Target, a nitrogen fixation protein from Bacteroidota (possibly a single domain of it): MKEATSKLCPSHRCKSGSQLLGVRQDDGTVAILPQPLPVTEEFIKTVSQHETPPEQRFRFTNKCVESGCGQWSEKGCGVVERMLNYLNQVPVLDALPTCAIRKSCRWFSQRGGDACRLCSYVITEITEEEVAAYVDAMEFERPQ

Starting binder, a 112-residue nanobody: EVQLVESGGGLVQAGGSLRLSCVASGITVETALLAWYRQPPGNERDWVATIFSETIQYADSVKGRFTVSRDNAKNTLYLQMNSLEPEDTATYYCWDVFNDIWGQGTLVTVSS

Modelled complex:
């Protein structure tokens, strides 16, 4: 029986054992760091002092737990499938961005370079306020 | 407001040494996630090193030659560069990763 080779989730929670993978830029996209930084207890303490969750400002990587993940579906990771479906109407990169974890990445393993060209648009934890603003904009006008 | 000011660049012969400084205001260097990058003439910025708490990471091209440190009392980040090579010629920047703030850079020229 072959030993299972685990993949890395490129959009994981900030917890011990994770690595900092990327940073949300001013334009709202995520820039992938050249080398992931270990998420230590001191890191968690520091970023938790901010009023917003670290997953709204940063991107983390950790083991993909596959069927143990609430985002896992019949097609594998549901996040990458939704990303490709939603983001087919946004500008995509012509070339693959530099990525420190590509060879072990769940999204790359599942959908190849197409995932990488859209990866920077994914925010791990959008706020309820951001969701509400999107819904209000789509509904046009609200009586108030 | 966060500000980062690099200094210490200059002209040095191959094999020589320089120490760069990045003086910070608006943040505390001790608890910041900071990085050194460099931009060779006509090229993109390249990562050099990252420091957070006791964790320090180096690009392969500088391992063993460059050392990052900080002085918390002076709120300053340092880059000690030894055994300099002409390929190290670049403008060197410090970056406050948590706040996405860059310094203005300091030029290092390494002559053969």
């Amino acid at each position: 029986m072959k030993e299972a080779t685990s993949k890395l989730c490129p959009s994981h929670r900030c917890k011990s054992g994770s690595q900092l993978l990327g940073v949300r830029q001013d334009d709202g996209t995520v820039a992938i760091l050249p080398q992931p930084l270990p998420v230590t207890e001191e890191f968690i303490k520091t970023v938790s002092q901010h009023e917003t969750p670290p997953e709204q400002r940063f991107r983390f990587t950790n083991k993909c737990v596959e069927s143990g993940c609430g985002q896992w579906s019949e097609k594998g990771c549901g996040v990458v499938e939704r990303m490709l479906n939603y983001l087919n109407q946004v500008p995509v990169l012509d070339a693959l961005p530099t990525c420190a974890i590509r060879k072990s990445c769940r999204w790359f393993s599942q959908r190849g370079g197409d995932a990488c060209r859209l990866c920077s648009y994914v925010i791990t934890e959008i706020t309820e306020e951001e969701v509400a603003a999107y819904v209000d904009a789509m509904e046009f006008e609200r009586p108030q | 407001e966060v500000q980062l000011v690099e200094s210490g660049g200059g002209l040095v012969q191959a094999g020589g040494s320089l120490r760069l400084s990045c003086v910070a205001s608006g943040i505390t260097v001790e608890t910041a996630l900071l990085a050194w990058y460099r931009q060779p003439p006509g090229n993109e910025r390249d990562w050099v090193a990252t420091i957070f708490s006791e964790t320090i990471q180096y690009a392969d091209s500088v391992k063993g030659r460059f050392t990052v440190s900080r002085d918390n009392a002076k709120n300053t980040l340092y880059l000690q560069m030894n055994s300099l090579e002409p390929e190290d010629t670049a403008t060197y920047y410090c970056w406050d990763v948590f706040n996405d703030i860059w310094g203005q850079g300091t030029l290092v020229t390494v002559s053969s």

The site on the target combined a helical face (Glu42, Phe43, Thr46, Val47), strand residues including Val23, Arg24, Leu37 and Phe58, and loops carrying Asp26 and Leu33 through Pro36. The nanobody, numbered sequentially rather than by an antibody scheme, met it through all three CDRs and framework Trp47.

Every structure and binding effect here was computed, and none was measured. Each design was built on the best one so far, called the template.

## Design 1: Phe52 and Asp100

Phe52→Trp + Asp100→Phe was flagged for a large predicted loss of affinity. In the template, Phe52 of CDR2 rested against the target's Leu37, Glu42 and Phe43, while Asp100 of CDR3 sat near the like charge of target Asp26. The variant could not be placed reliably on the target. Extra bulk at either position may have outweighed any relief from removing the charge.

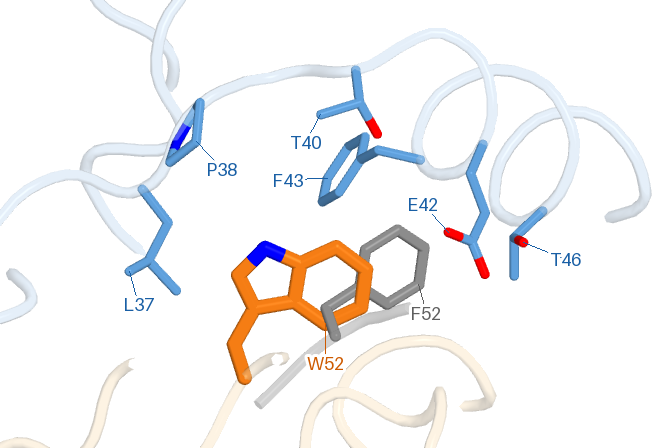
Phe52→Trp near target Leu37, Glu42 and Phe43, with the old side chain in gray, the new one in orange and target residues in blue. The close-ups each come from a single predicted structure, whose polar contacts are dashed; the discussion ignores those that don't recur across predictions.

## Design 2: Ser53 and Gln57

With Ser53→Asn + Gln57→Ser, predicted affinity fell sharply. Both CDR2 residues had made hydrogen bonds: Ser53 to target Glu42, and Gln57 to the backbone of target Pro36 while lying against Gln35. No dependable binding mode emerged. The replacements were still polar, but hydrogen bonds need the right reach, and serine is much shorter than glutamine.

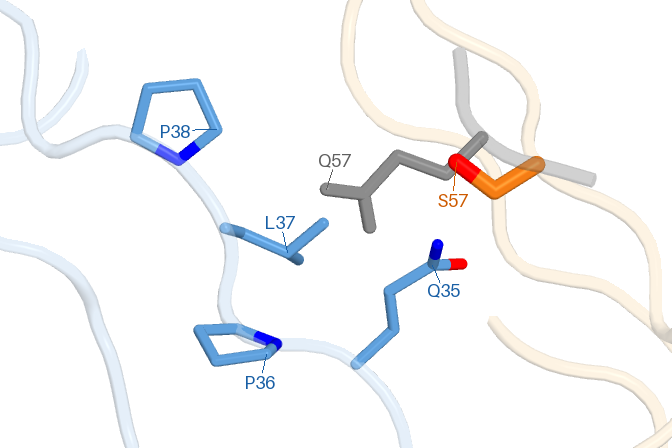
Gln57→Ser beside target Gln35, Pro36 and Leu37.

## Design 3: Phe52 and Asp100

Against the template, Phe52→Trp + Asp100→Gly was predicted to give a far poorer binder. Glycine removed the charge near target Asp26 without adding bulk, yet the complex was again unresolved. Suspicion fell on the tryptophan shared with design 1, which may not have fitted against target Leu37 and Phe43, although it was never tested alone.

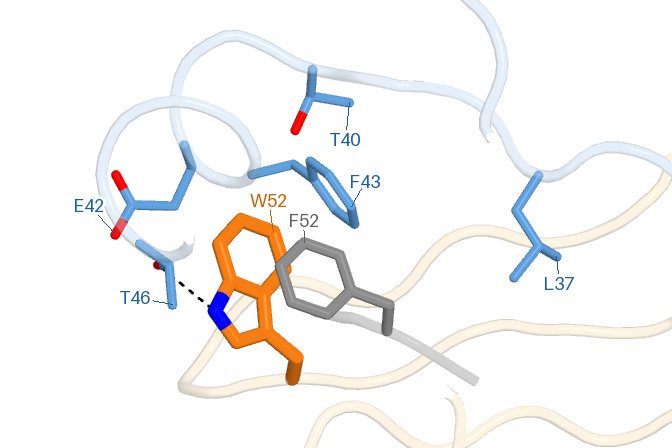
Phe52→Trp among target Leu37, Glu42, Phe43 and Thr46.

## Design 4: Leu33

Leu33→Phe on its own raised a flag for a steep drop in predicted affinity. The binder's Leu33, in CDR1, had leaned on the target's Leu37, and with phenylalanine there the nanobody found no convincing position. Both side chains are hydrophobic, so the likely trouble was a larger, rigid ring in limited space.

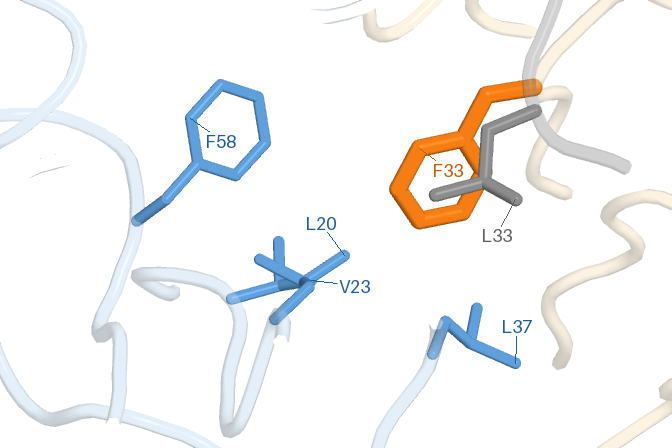
Leu33→Phe near target Leu20, Val23, Leu37 and Phe58.

## Design 5: Trp95 and Phe98

Trp95→Ile + Phe98→Val changed CDR3, and computed affinity plunged. Trp95 had covered the target's Leu33, and Phe98 had nestled among target Phe43, Thr46, Val47 and Phe58. The variant had no trustworthy docked structure. Smaller branched side chains probably left these nonpolar surfaces poorly covered, though the two effects could not be separated.

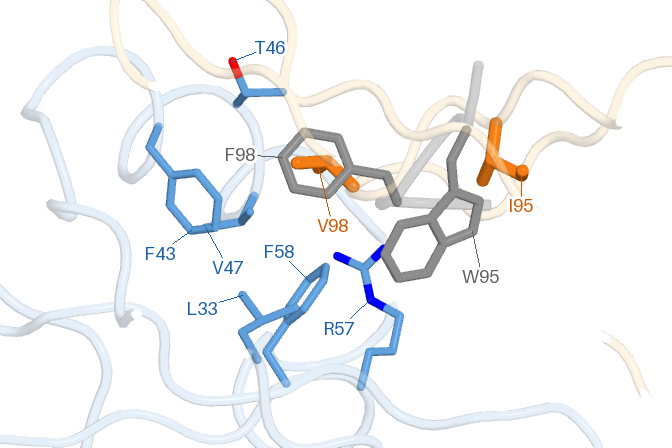
Phe98→Val and Trp95→Ile with target Leu33, Phe43, Thr46, Val47 and Phe58.

## Design 6: Ser53 and Gln57

Compared with the template, Ser53→Val + Gln57→Leu was expected to bind more weakly. Val53 only grazed target Glu42, where serine had made a hydrogen bond. Leu57 kept the contact with target Gln35 but lost the bond to the Pro36 backbone. Nonpolar side chains could apparently occupy these positions without replacing their polar interactions.

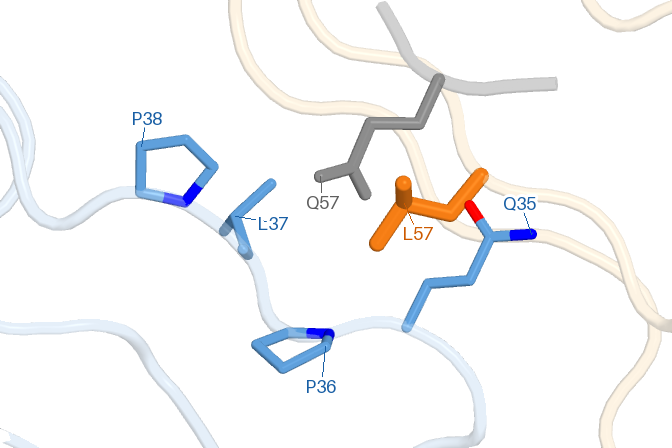
Gln57→Leu alongside target Gln35, Pro36 and Leu37.

## Design 7: Phe52 and Asp100

The flag on Phe52→Tyr + Asp100→Ser was a major predicted affinity loss. Tyrosine added just a hydroxyl to the ring facing target Leu37, Glu42 and Phe43, and serine removed the charge near target Asp26. The placement became uncertain nonetheless. That hydroxyl may have lacked room or a partner, but the serine could also have contributed.

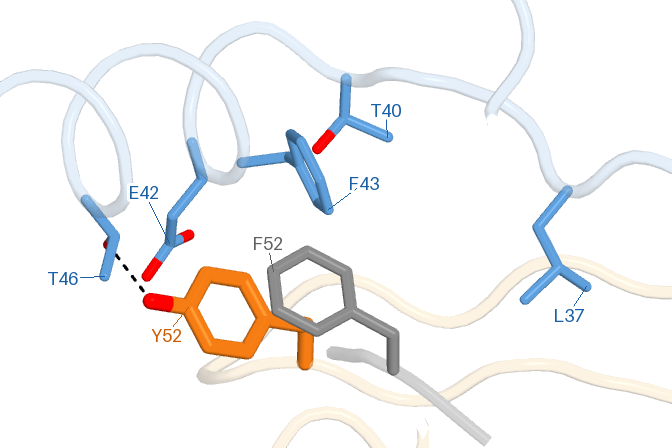
Phe52→Tyr facing target Leu37, Glu42 and Phe43.

## Design 8: Ser53 and Tyr58

Ser53→Arg + Tyr58→Pro modified CDR2, and modelled affinity dropped a long way. Arginine could in principle have paired with target Glu42, serine's former partner, but no reliable complex formed to show it. The binder's Tyr58 had only brushed target Gln35, so any harm from proline more likely came from distorting the backbone next to binder Gln57.

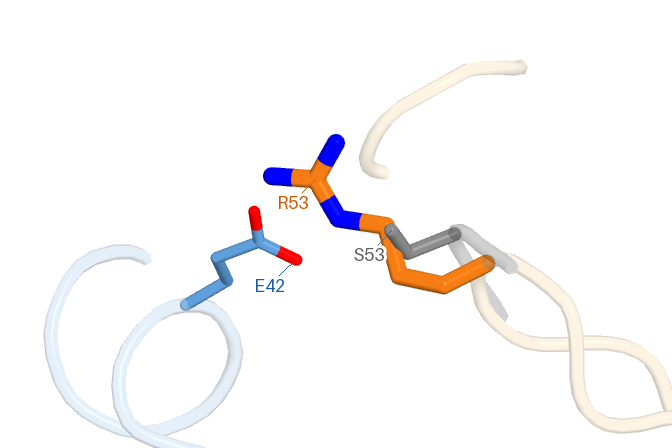
Ser53→Arg near target Glu42.

## Design 9: Ser53 and Gln57

Set against the template, Ser53→Lys + Gln57→Tyr was predicted to be a much weaker binder. Both residues that had hydrogen bonded to target Glu42 and Pro36 were replaced by larger ones, and the binding mode was left undefined. As in design 8, a positive charge near Glu42 was not enough to carry the pair.

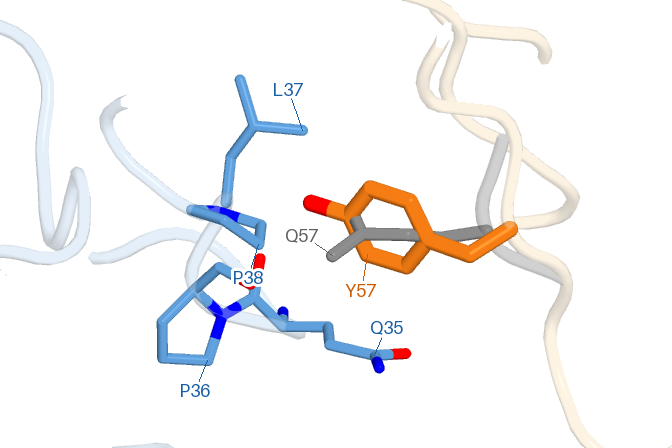
Gln57→Tyr, laid onto the earlier design's pose, near target Gln35, Pro36 and Leu37.

## Design 10: Val97

Val97→Ile was flagged for a predicted affinity gain. In CDR3, Val97 had made glancing contact with target Val23. Isoleucine, one carbon larger, kept that contact and also just reached target Phe58. Both contacts were light, but a little more coverage of this hydrophobic surface plausibly explained the gain. Ile97 joined the template.

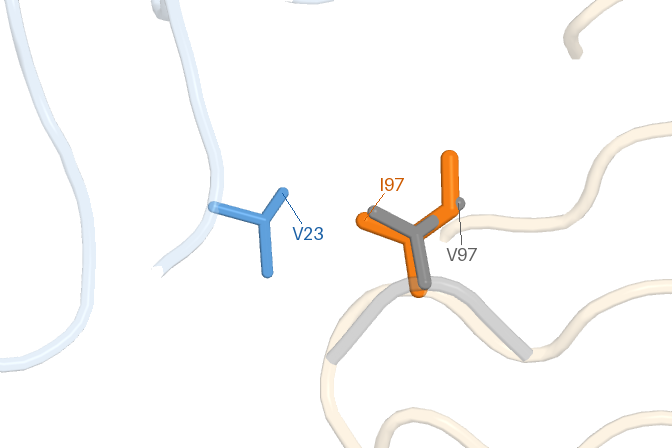
Val97→Ile next to target Val23.

## Design 11: Phe52 and Phe98

Through Phe52→Asp + Phe98→Ile, the binder's predicted affinity fell heavily, and its position on the target became unclear. Aspartate put a negative charge where a ring had met target Leu37, Phe43 and the acidic Glu42. Isoleucine removed the ring that had sat between the target's helix and Phe58. Either change could have been costly.

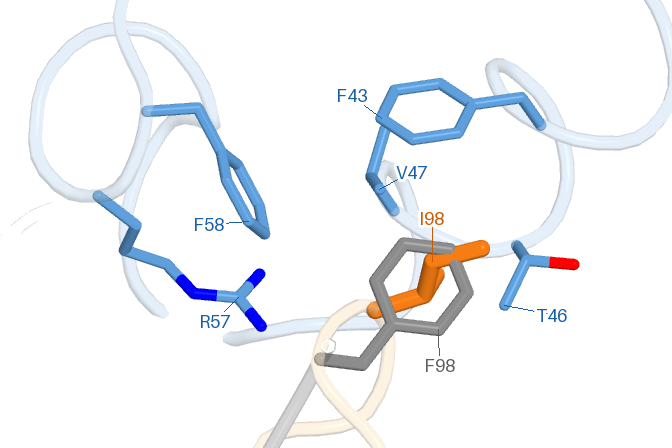
Phe98→Ile among target Phe43, Thr46, Val47 and Phe58.

## Design 12: Phe52 and Ile97

Relative to the template, Phe52→His + Ile97→Phe was computed to bind far less well, with no credible docking. Histidine offered target Leu37 and Phe43 a more polar ring, while phenylalanine added considerable bulk where Ile97 had skimmed target Val23 and Phe58. Polarity, crowding or both may have been responsible.

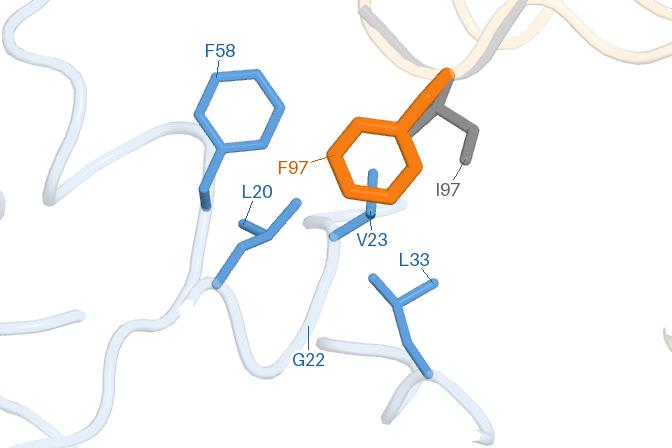
Ile97→Phe, laid onto the earlier design's pose, near target Val23, Leu33 and Phe58.

## Design 13: Leu33 and Asp100

Leu33→Ala + Asp100→Asn drew a flag for higher predicted affinity. Ala33 kept only a faint contact with target Leu37. Asn100 shed the charge that had faced target Asp26, settled against Val23 and hydrogen bonded to the backbone of Arg24. The binder's Trp95 also gained a contact with target Val23.

Less bulk and less repulsion may together have let CDR3 sit closer, though neither mutation was isolated. Both were carried forward.

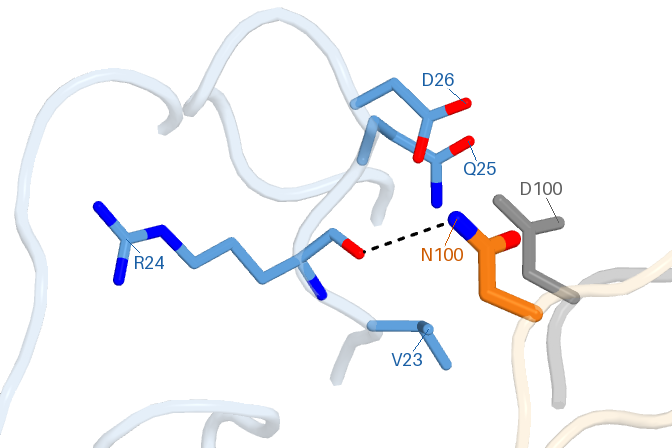
Asp100→Asn beside target Val23, Arg24, Gln25 and Asp26.

## Design 14: Asn100

When Asn100→Ile was introduced, predicted affinity fell. Isoleucine still lay against target Val23, but the hydrogen bond to the Arg24 backbone was gone. Since both residues are neutral, the comparison suggested that asparagine's amide offered something beyond the absence of charge. The template kept Asn100.

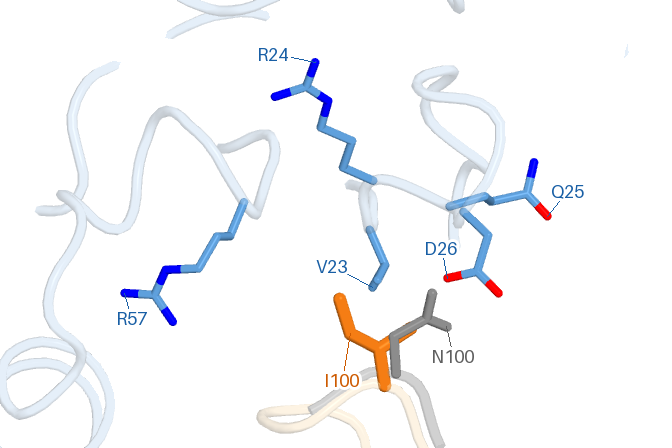
Asn100→Ile near target Val23, Arg24 and Asp26.

## Design 15: Phe52

Against the template, Phe52→Ile was predicted to leave a much poorer binder. By now Phe52 rested on target Glu42 and Phe43, and isoleucine yielded no well-defined complex. Hydrophobicity alone was evidently insufficient. Isoleucine branches right next to the backbone, which may have been an awkward shape here.

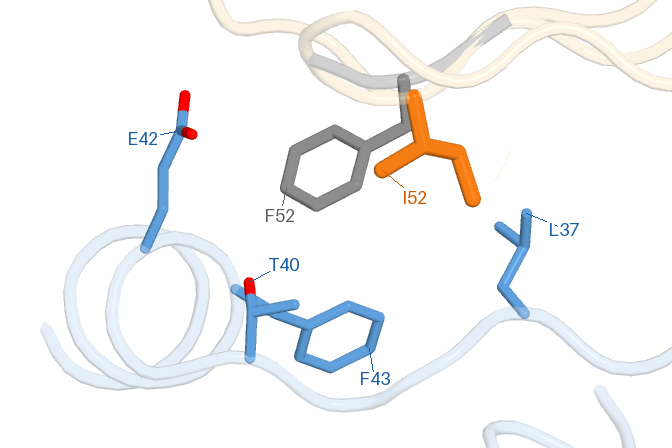
Phe52→Ile, laid onto the earlier design's pose, near target Leu37, Glu42 and Phe43.

## Design 16: Thr28 and Phe52

The flag on Thr28→Ser + Phe52→Leu was a predicted gain in affinity. Position 28, in CDR1, had no lasting target contact before or after. Leu52 kept target Phe43 and traded Glu42 for Leu37. Nearby, binder Thr55 gained a contact with target Pro38, while Ser53 lost its hydrogen bond to Glu42.

Leucine branches one carbon farther out than isoleucine and may have fitted this nonpolar patch better, although an indirect contribution from Ser28 could not be excluded. Both mutations were kept.

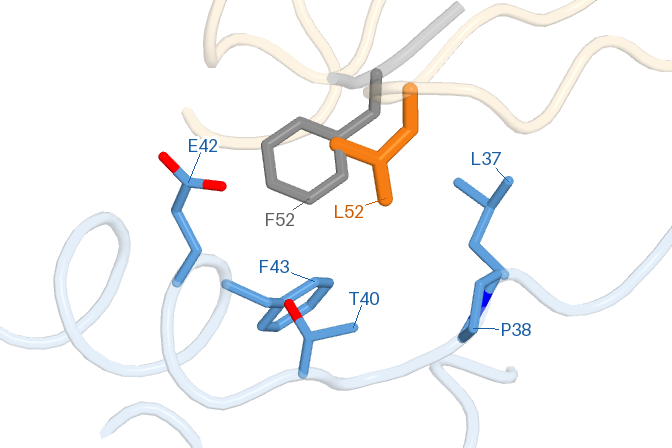
Phe52→Leu with target Leu37, Pro38, Glu42 and Phe43.

## The final design

Design 16 was the best overall, carrying Thr28→Ser + Leu33→Ala + Phe52→Leu + Val97→Ile + Asp100→Asn. It was predicted to bind far better than the starting nanobody, with a confidently modelled interface.

Final sequence: EVQLVESGGGLVQAGGSLRLSCVASGISVETAALAWYRQPPGNERDWVATILSETIQYADSVKGRFTVSRDNAKNTLYLQMNSLEPEDTATYYCWDIFNNIWGQGTLVTVSS

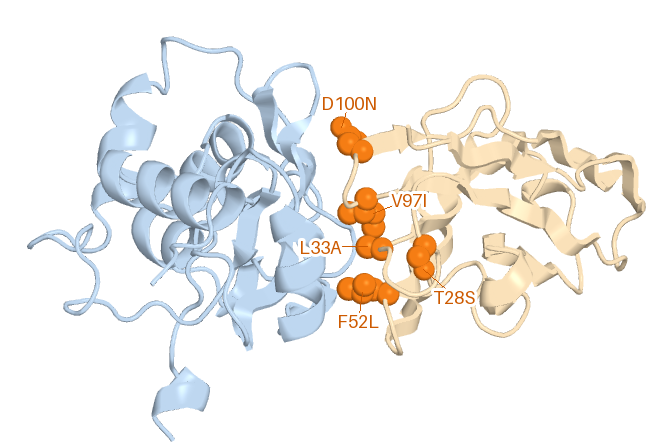
The whole final complex, with the target in pale blue, the binder in pale orange and the side chains that differ from the start as orange spheres.

## What this target wants

The predictions favored a mostly hydrophobic interface with closely matched shapes. In CDR3, Phe98 sat against target Phe43, Thr46, Val47 and Phe58, and Trp95 covered target Val23 and Leu33. Designs that shrank these aromatics fared badly, though always with a second mutation present. Position 97 did better with isoleucine than valine. Position 100 favored neutral asparagine, which still contacted target Val23 in the final model, although its bond to Arg24 was no longer evident.

In CDR2, the preferred design set Leu52 against target Leu37 and Phe43, with Thr50 on Leu37 and Thr55 on Pro38. Gln57 lay along target Gln35 and hydrogen bonded to the Pro36 backbone, and every design that replaced it, each also changing Ser53, lost ground. The bond from Ser53 to target Glu42 appeared dispensable. Framework Trp47 completed the interface on target Pro34 and Gln35.

The clearest things to avoid, each tested alone, were phenylalanine at binder position 33, where the best design had a small alanine, and isoleucine at 52 or 100. With less certainty, the predictions also argued against larger or more polar side chains at 52 and a negative charge facing target Asp26.